Client: The target is a cyanovirin-N domain-containing protein from Cyanophyceae, possibly just one domain of it: MGQAVTGASINVDRCSIRRASERSVNFTYYLGQMKINAQAHCWDNTWTSFHDGVTHSPRSTATQNMLNFVCDGNPGNTGANDTAFVFAPPSNVRTYPNGPILCTVRSRQTINLYGNQGNWFYTDVCGGMGMIHSSQIRF

My starting design is a 91-residue minibinder: MSELEFLKDVEIWVEHLDEMPEELMLDALEEYLEKEKNLSPEMKEALKEMIELQKEYIKEYKKLGKDNLSKEYIEEMKERFRKVIEKYKNR

What does the site look like?

Consultant: The target offers a hydrophobic patch on its strands, including Ile10, Leu31, Met34, Ile36 and Trp47, beside a polar stretch with His51, Asp52, His56, Arg59 and Thr63. The binder meets it mainly with its first helix and the following loop. Every structure and outcome here is computed, a model's estimate of binding rather than a measurement.

Client: The first candidate is E19F. The binder's loop residue Glu19 rests on the target's Trp47 and hydrogen-bonds to Ser60, Thr63 and the Arg59 backbone.

Consultant: Predicted binding is essentially unchanged, so the starting design remains the running best. The ring lies against the target's Ile10, Tyr29, Leu31, Trp47, His56 and Thr63, and that packing may just offset the lost hydrogen bonds.

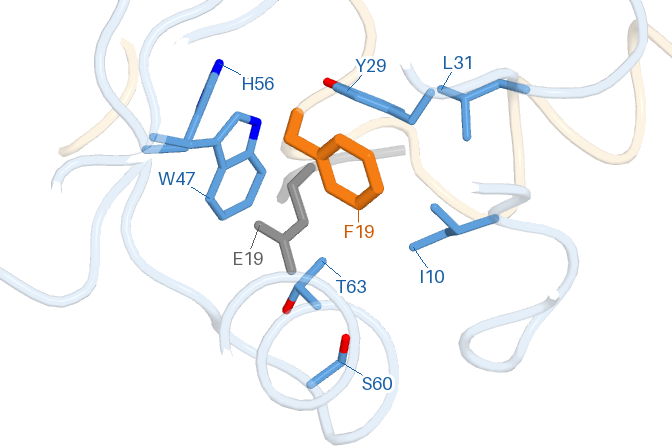
E19F near the target's Tyr29, Trp47 and Thr63, with the old side chain gray, the new one orange and target residues blue. Throughout, dashed lines are the polar contacts of just the one model drawn; the text counts only contacts that most of the models share.

Client: What about E19F together with W13V and P21Q? The binder's Trp13, in the first helix, covers the target's Leu31 and Met34 and hydrogen-bonds to the Leu31 backbone. Its Pro21 sits on the target's Ile36.

Consultant: This is expected to be a much weaker binder, with no reliable placement on the target. Since E19F alone is neutral, suspicion falls on losing the indole, the rigid proline or both.

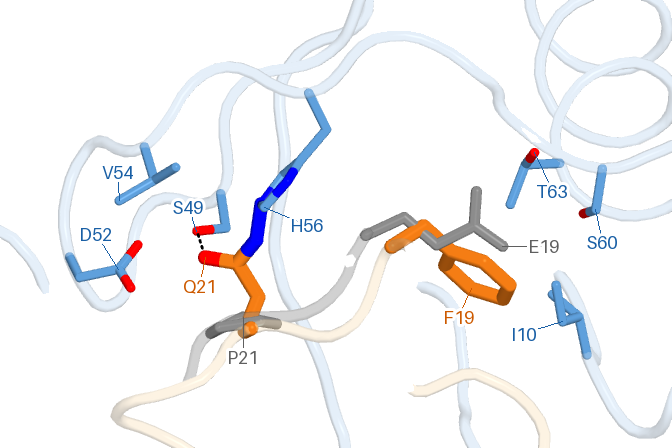
E19F and P21Q, with the target's Ile10, Val54, His56 and Thr63.

Client: And W13M alone, replacing that indole on the target's Leu31 and Met34?

Consultant: It is predicted to diminish binding. Methionine keeps contact with the target's Met34 but loses Leu31, probably because a slim side chain cannot cover the patch or donate the hydrogen bond.

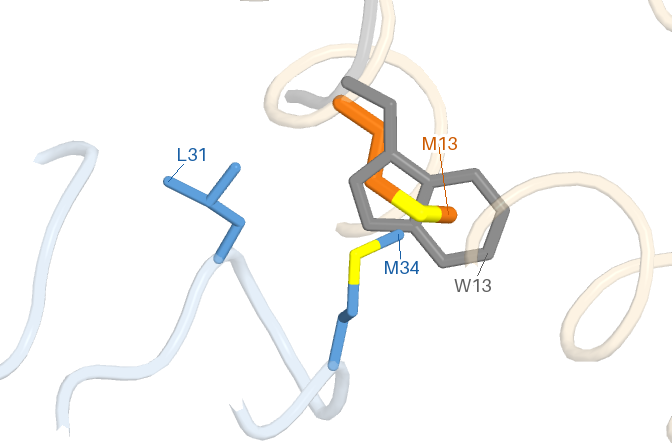
W13M beside the target's Leu31 and Met34.

Client: Next come D18Q, E19I and I74A. The binder's Asp18 forms a salt bridge with the target's Arg59, Glu19 makes the hydrogen bonds beside it, and Ile74, in the fourth helix, only grazes Arg59.

Consultant: Together they are predicted to diminish binding sharply, and no dependable pose emerges. Removing both acids near the arginine is a plausible cause, though the edits cannot be separated.

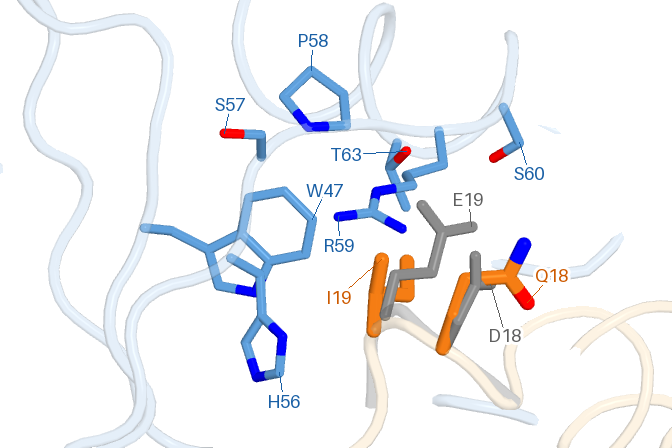
E19I and D18Q laid onto the earlier design's pose, near the target's Trp47, Arg59 and Thr63.

Client: How does Y61F fare? Tyr61, in the binder's third helix, just brushes the target's Val54.

Consultant: Expected binding stays about level, and the edit is not kept. Phenylalanine makes no lasting target contact, so the hydroxyl seems to contribute little.

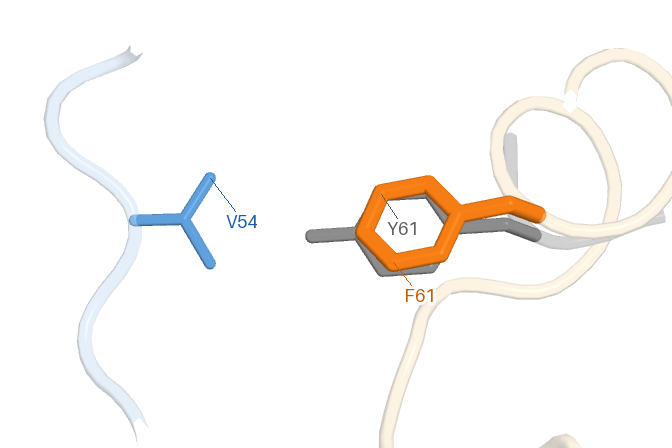
Y61F near the target's Val54.

Client: Consider W13T, P21N and L24Y. The binder's Trp13 and Pro21 lie on the hydrophobic patch, and Leu24, in its second helix, sits against the target's Met34 and His51.

Consultant: A far weaker binder is expected, with no trustworthy pose. Small polar residues probably suit that patch poorly, and tyrosine may crowd its spot, but no single edit can be blamed.

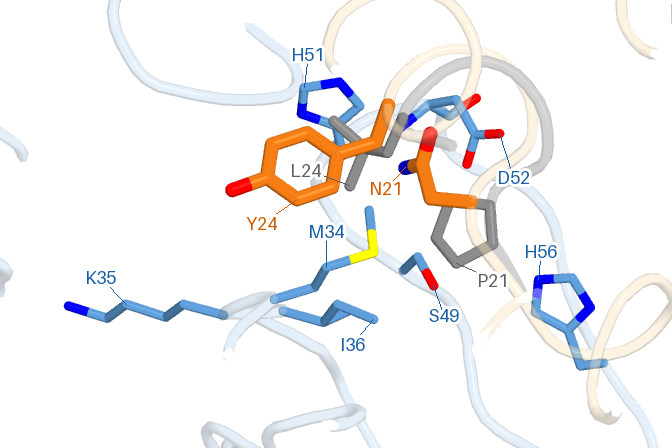
L24Y and P21N, with the target's Met34, Ile36 and His51.

Client: What does E22L do? Glu22, early in the binder's second helix, lies close to the target's Asp52.

Consultant: It is predicted to boost binding, and this candidate becomes the running best. Leucine hardly touches Asp52, so the gain likely comes from ending the repulsion between two negative charges. It comes despite the binder's Glu19 losing its hydrogen bond to the target's Ser60.

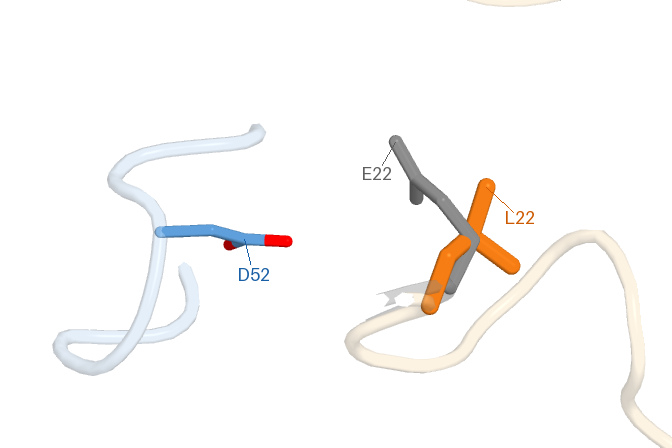
E22L beside the target's Asp52.

Client: On top of that, take H16F, M20L and L33Y. The binder's His16, in the first helix, touches the target's Ile10 and Leu31, and its loop residue Met20 touches Leu31 and Met34. Its Leu33 has no regular target contact.

Consultant: This is expected to be a stronger binder, so all three edits join E22L in the running best. Phe16 spreads across the target's Ser9, Ile10, Leu31, Ala62 and Thr63, Leu20 retains only Leu31, and Tyr33 stays off the interface. The hydrophobic ring's wider reach is an appealing explanation, but the credit belongs to the set.

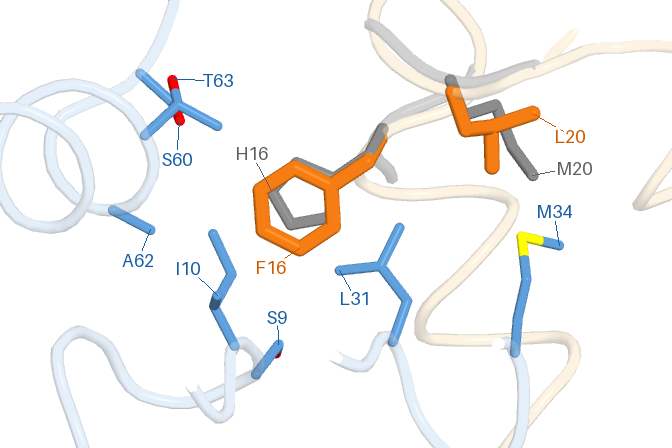
H16F and M20L, with the target's Ile10, Leu31, Met34 and Ala62.

Client: Now L22G, where the binder's leucine only skims the target's Asp52?

Consultant: Here the edit is predicted to diminish binding. Glycine skims Asp52 too, so contacts do not explain it. Its flexibility may loosen the start of the helix.

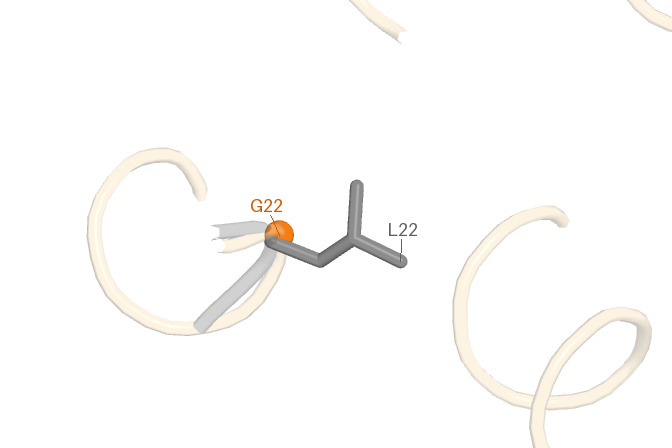
L22G, with the old binder laid onto the new pose and no target residue near enough to draw.

Client: What about K66T? The binder's loop residue Lys66 leans on the target's Val54 and His56, near the similarly positive Arg59.

Consultant: Predicted binding hardly moves, and the running best stands. Threonine has no persistent target contact, so lost packing and relieved repulsion may cancel, or both may be minor.

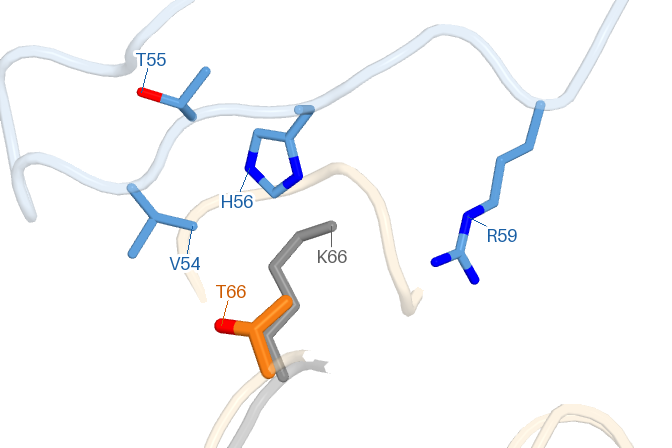
K66T near the target's Val54, His56 and Arg59.

Client: Then F16T, D18Q and L24N. These replace the binder's ring over the target's Ile10 and Leu31, its salt bridge to Arg59, and its leucine on Met34 and His51.

Consultant: The combination is predicted to diminish binding severely, leaving the pose uncertain. Hydrophobic cover and a charge pair disappear at once, and their shares of the loss are unknown.

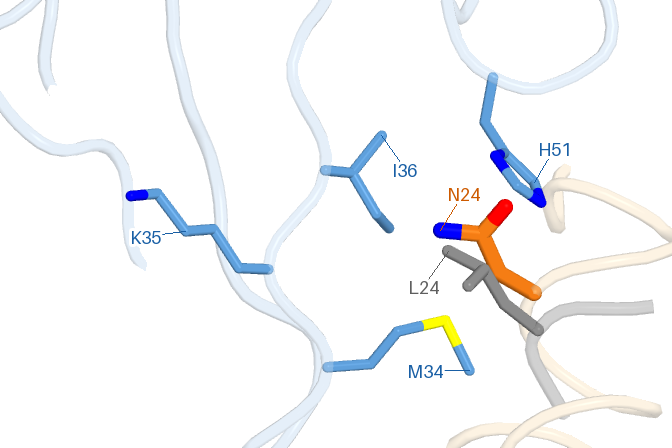
L24N, with the target's Met34, Ile36 and His51.

Client: How about E19K? In the running best, the binder's Glu19 nestles against the target's Trp47, Arg59 and Thr63, hydrogen-bonding to Thr63 and the Arg59 backbone.

Consultant: That is expected to be a much weaker binder. Lysine still touches Trp47 and finds a hydrogen bond to the target's Ser57 backbone, but it brings positive charge next to Arg59. The binder's Asp18 also loses its salt bridge, so repulsion probably unsettles the loop.

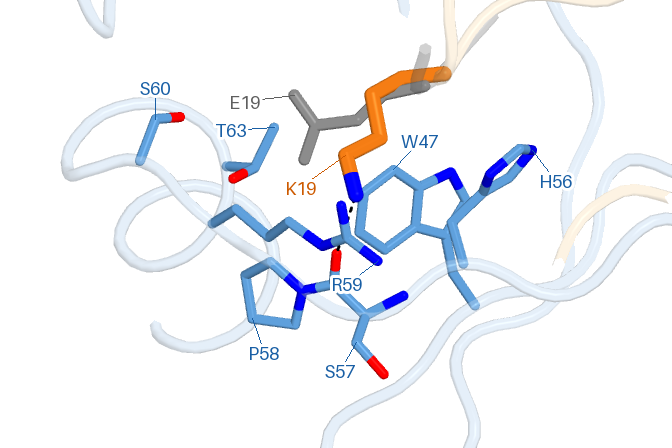
E19K among the target's Trp47, Ser57, Arg59 and Thr63.

Client: Take L20T, P21A and K66Y. The binder's Leu20 contacts the target's Leu31, Pro21 contacts Ile36 and His51, and Lys66 contacts Val54 and His56.

Consultant: These are predicted to diminish binding greatly, and the binder finds no convincing placement. The loop may need its hydrophobic bulk and the proline's stiffness, although the added tyrosine could also interfere.

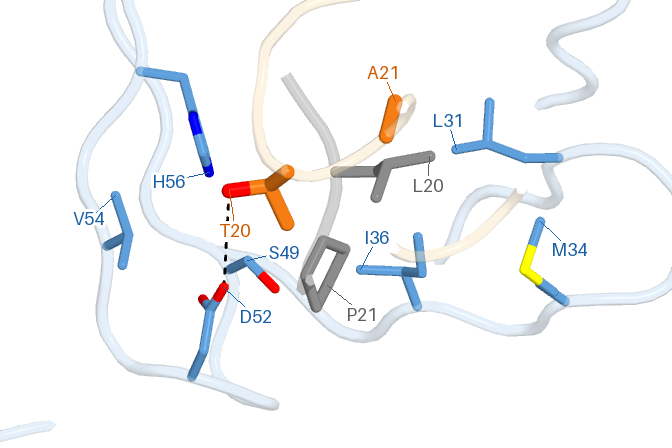
L20T and P21A, with the target's Leu31, Met34 and Ile36.

Client: And E19M, replacing the binder's glutamate that hydrogen-bonds to the target's Thr63 and Arg59 backbone?

Consultant: A weaker binder is expected. Methionine lies against the same Trp47, Arg59 and Thr63 but makes neither hydrogen bond. Unlike phenylalanine in the starting design, it reaches no additional surface, which may be why the loss goes uncompensated.

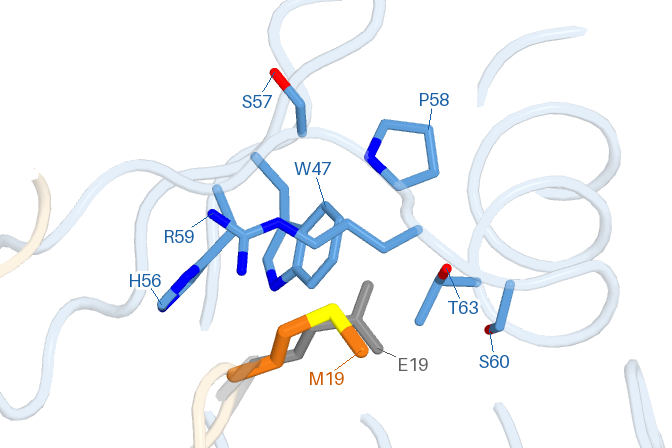
E19M beside the target's Trp47, Arg59 and Thr63.

Client: What happens with F16V? The binder's ring spans the target's Ser9, Ile10, Leu31, Ala62 and Thr63.

Consultant: It is predicted to diminish binding. Valine reaches only Leu31, which suggests this position needs size as well as hydrophobicity. Valine is also less at home in a helix.

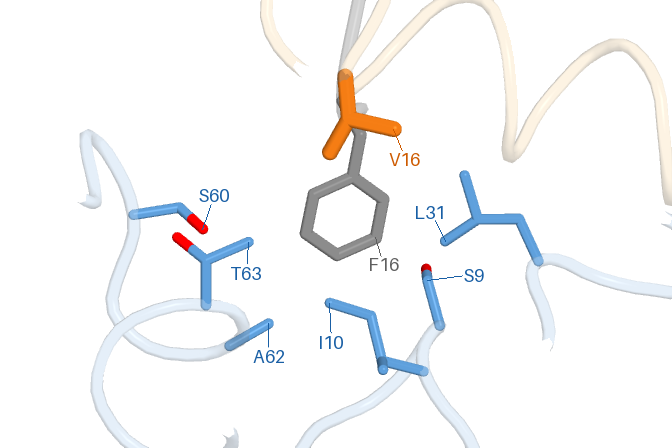
F16V, with the target's Ile10, Leu31, Ala62 and Thr63.

Client: Suppose we combine E19S, L20E and Y61T. The binder's Glu19 bonds to the target's Arg59 backbone and Thr63, Leu20 rests on Leu31, and Tyr61 lightly touches Val54.

Consultant: The result is expected to be a far weaker binder. Ser19 touches the target's Trp47 and makes a backbone hydrogen bond with His56, but the glutamate's bonds are gone. Glu20 puts a charge against the target's Leu31, and Thr61 loses contact. Either loop edit could be costly, though none is isolated.

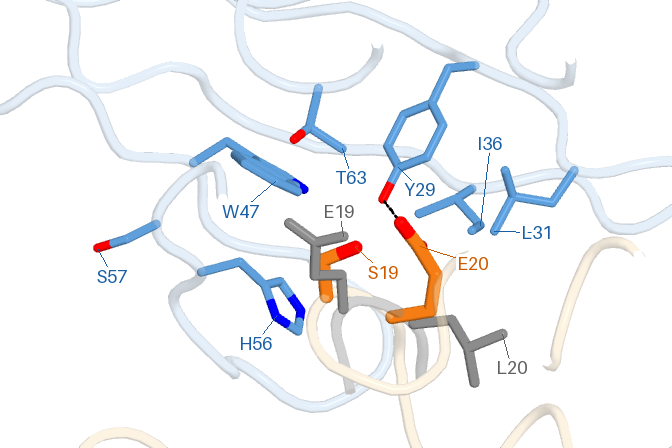
E19S and L20E, with the target's Leu31, Trp47, His56 and Thr63.

Client: What of I12S? Ile12, in the binder's first helix, sits against the target's Ser9 and Leu31.

Consultant: This edit is predicted to diminish binding. Serine only brushes the target's Ser9, Leu31 and Gly32, and is probably too small and polar to replace the packing.

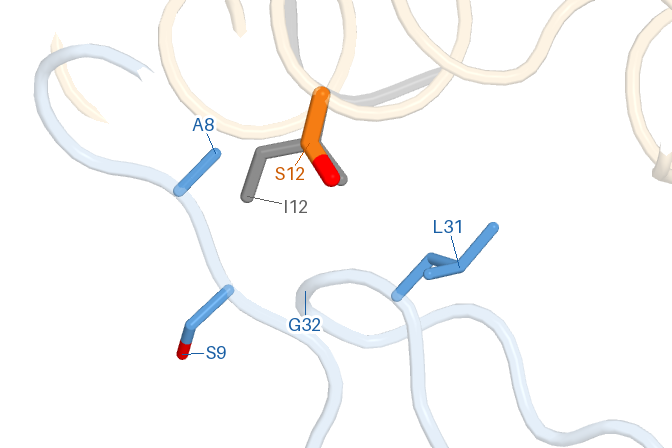
I12S near the target's Ser9, Leu31 and Gly32.

Client: And I12F, at that same spot on the target's Ser9 and Leu31?

Consultant: It is predicted to diminish binding substantially. The ring keeps Ser9 but loses Leu31, and the binder's Phe16 comes away from Ser9. The space seems to fit isoleucine's shape, with a bulky ring disturbing its neighbor.

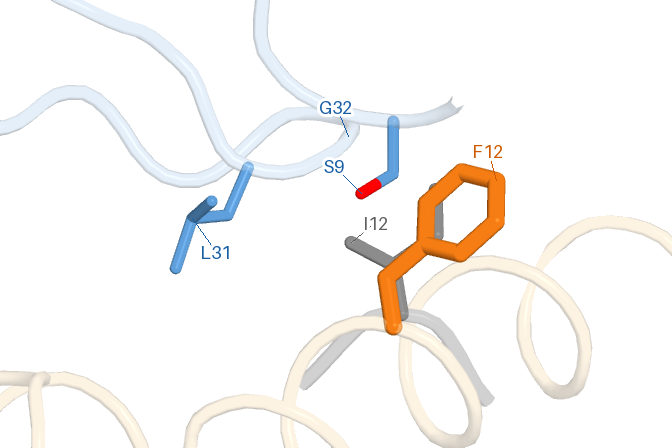
I12F near the target's Ser9, Leu31 and Gly32.

Client: How does W13L compare? The binder's tryptophan covers the target's Leu31 and Met34 and bonds to the Leu31 backbone.

Consultant: It is expected to be a weaker binder. Leucine touches both residues but cannot make the hydrogen bond, and nearby contacts shift, with the binder's Leu20 leaving the target's Leu31. As with methionine, hydrophobicity alone appears not to replace the indole.

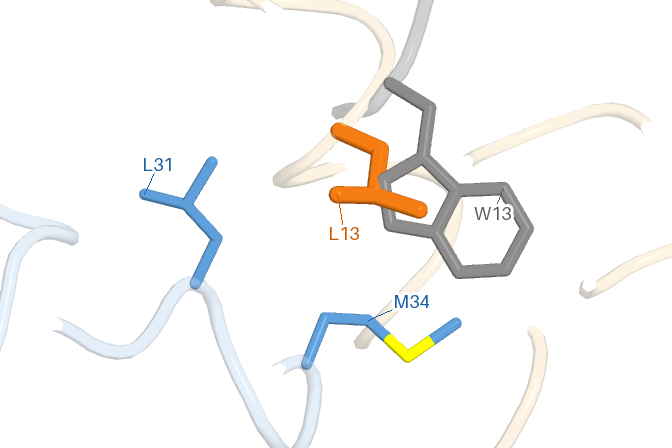
W13L beside the target's Leu31 and Met34.

Client: Which design comes out best overall?

Consultant: The one carrying H16F, M20L, E22L and L33Y. It is expected to be a much stronger binder than the start, and its modelled interface is confident. Its sequence is: MSELEFLKDVEIWVEFLDELPLELMLDALEEYYEKEKNLSPEMKEALKEMIELQKEYIKEYKKLGKDNLSKEYIEEMKERFRKVIEKYKNR

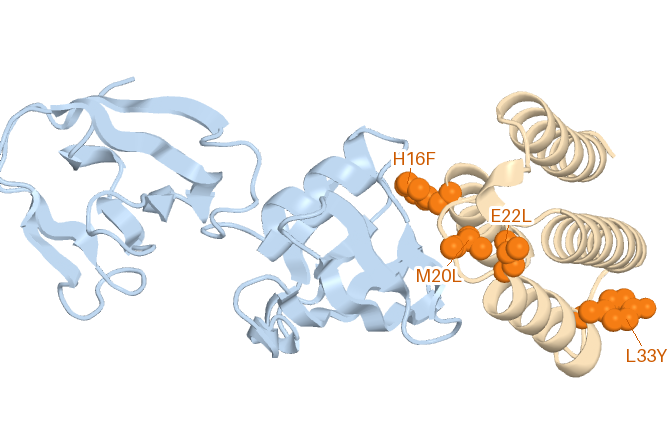
The final complex, with the target pale blue, the binder pale orange and side chains that differ from the start as orange spheres.

Client: So what does this target want from a binder?

Consultant: The predictions favor a fitted hydrophobic face around the target's Leu31. On the binder, that means isoleucine at 12, tryptophan at 13 for both packing and its hydrogen bond, and a large ring such as phenylalanine at 16. Leu20, Pro21 and Leu24 extend the face toward the target's Met34, Ile36 and His51, though their evidence comes only from combined edits.

Near the target's Arg59, the predictions favor keeping the binder's Glu19 for its hydrogen bonds, with phenylalanine an even trade in the starting design. The binder's Asp18 supplies a salt bridge, but is never changed alone. Position 22, beside the target's Asp52, does best with an uncharged, helix-friendly residue, while 61 and 66 tolerate the single edits tried. The things to avoid are positive charge at 19, an acid or glycine at 22, smaller side chains at 13 or 16, and either a small polar residue or a bulky ring at 12.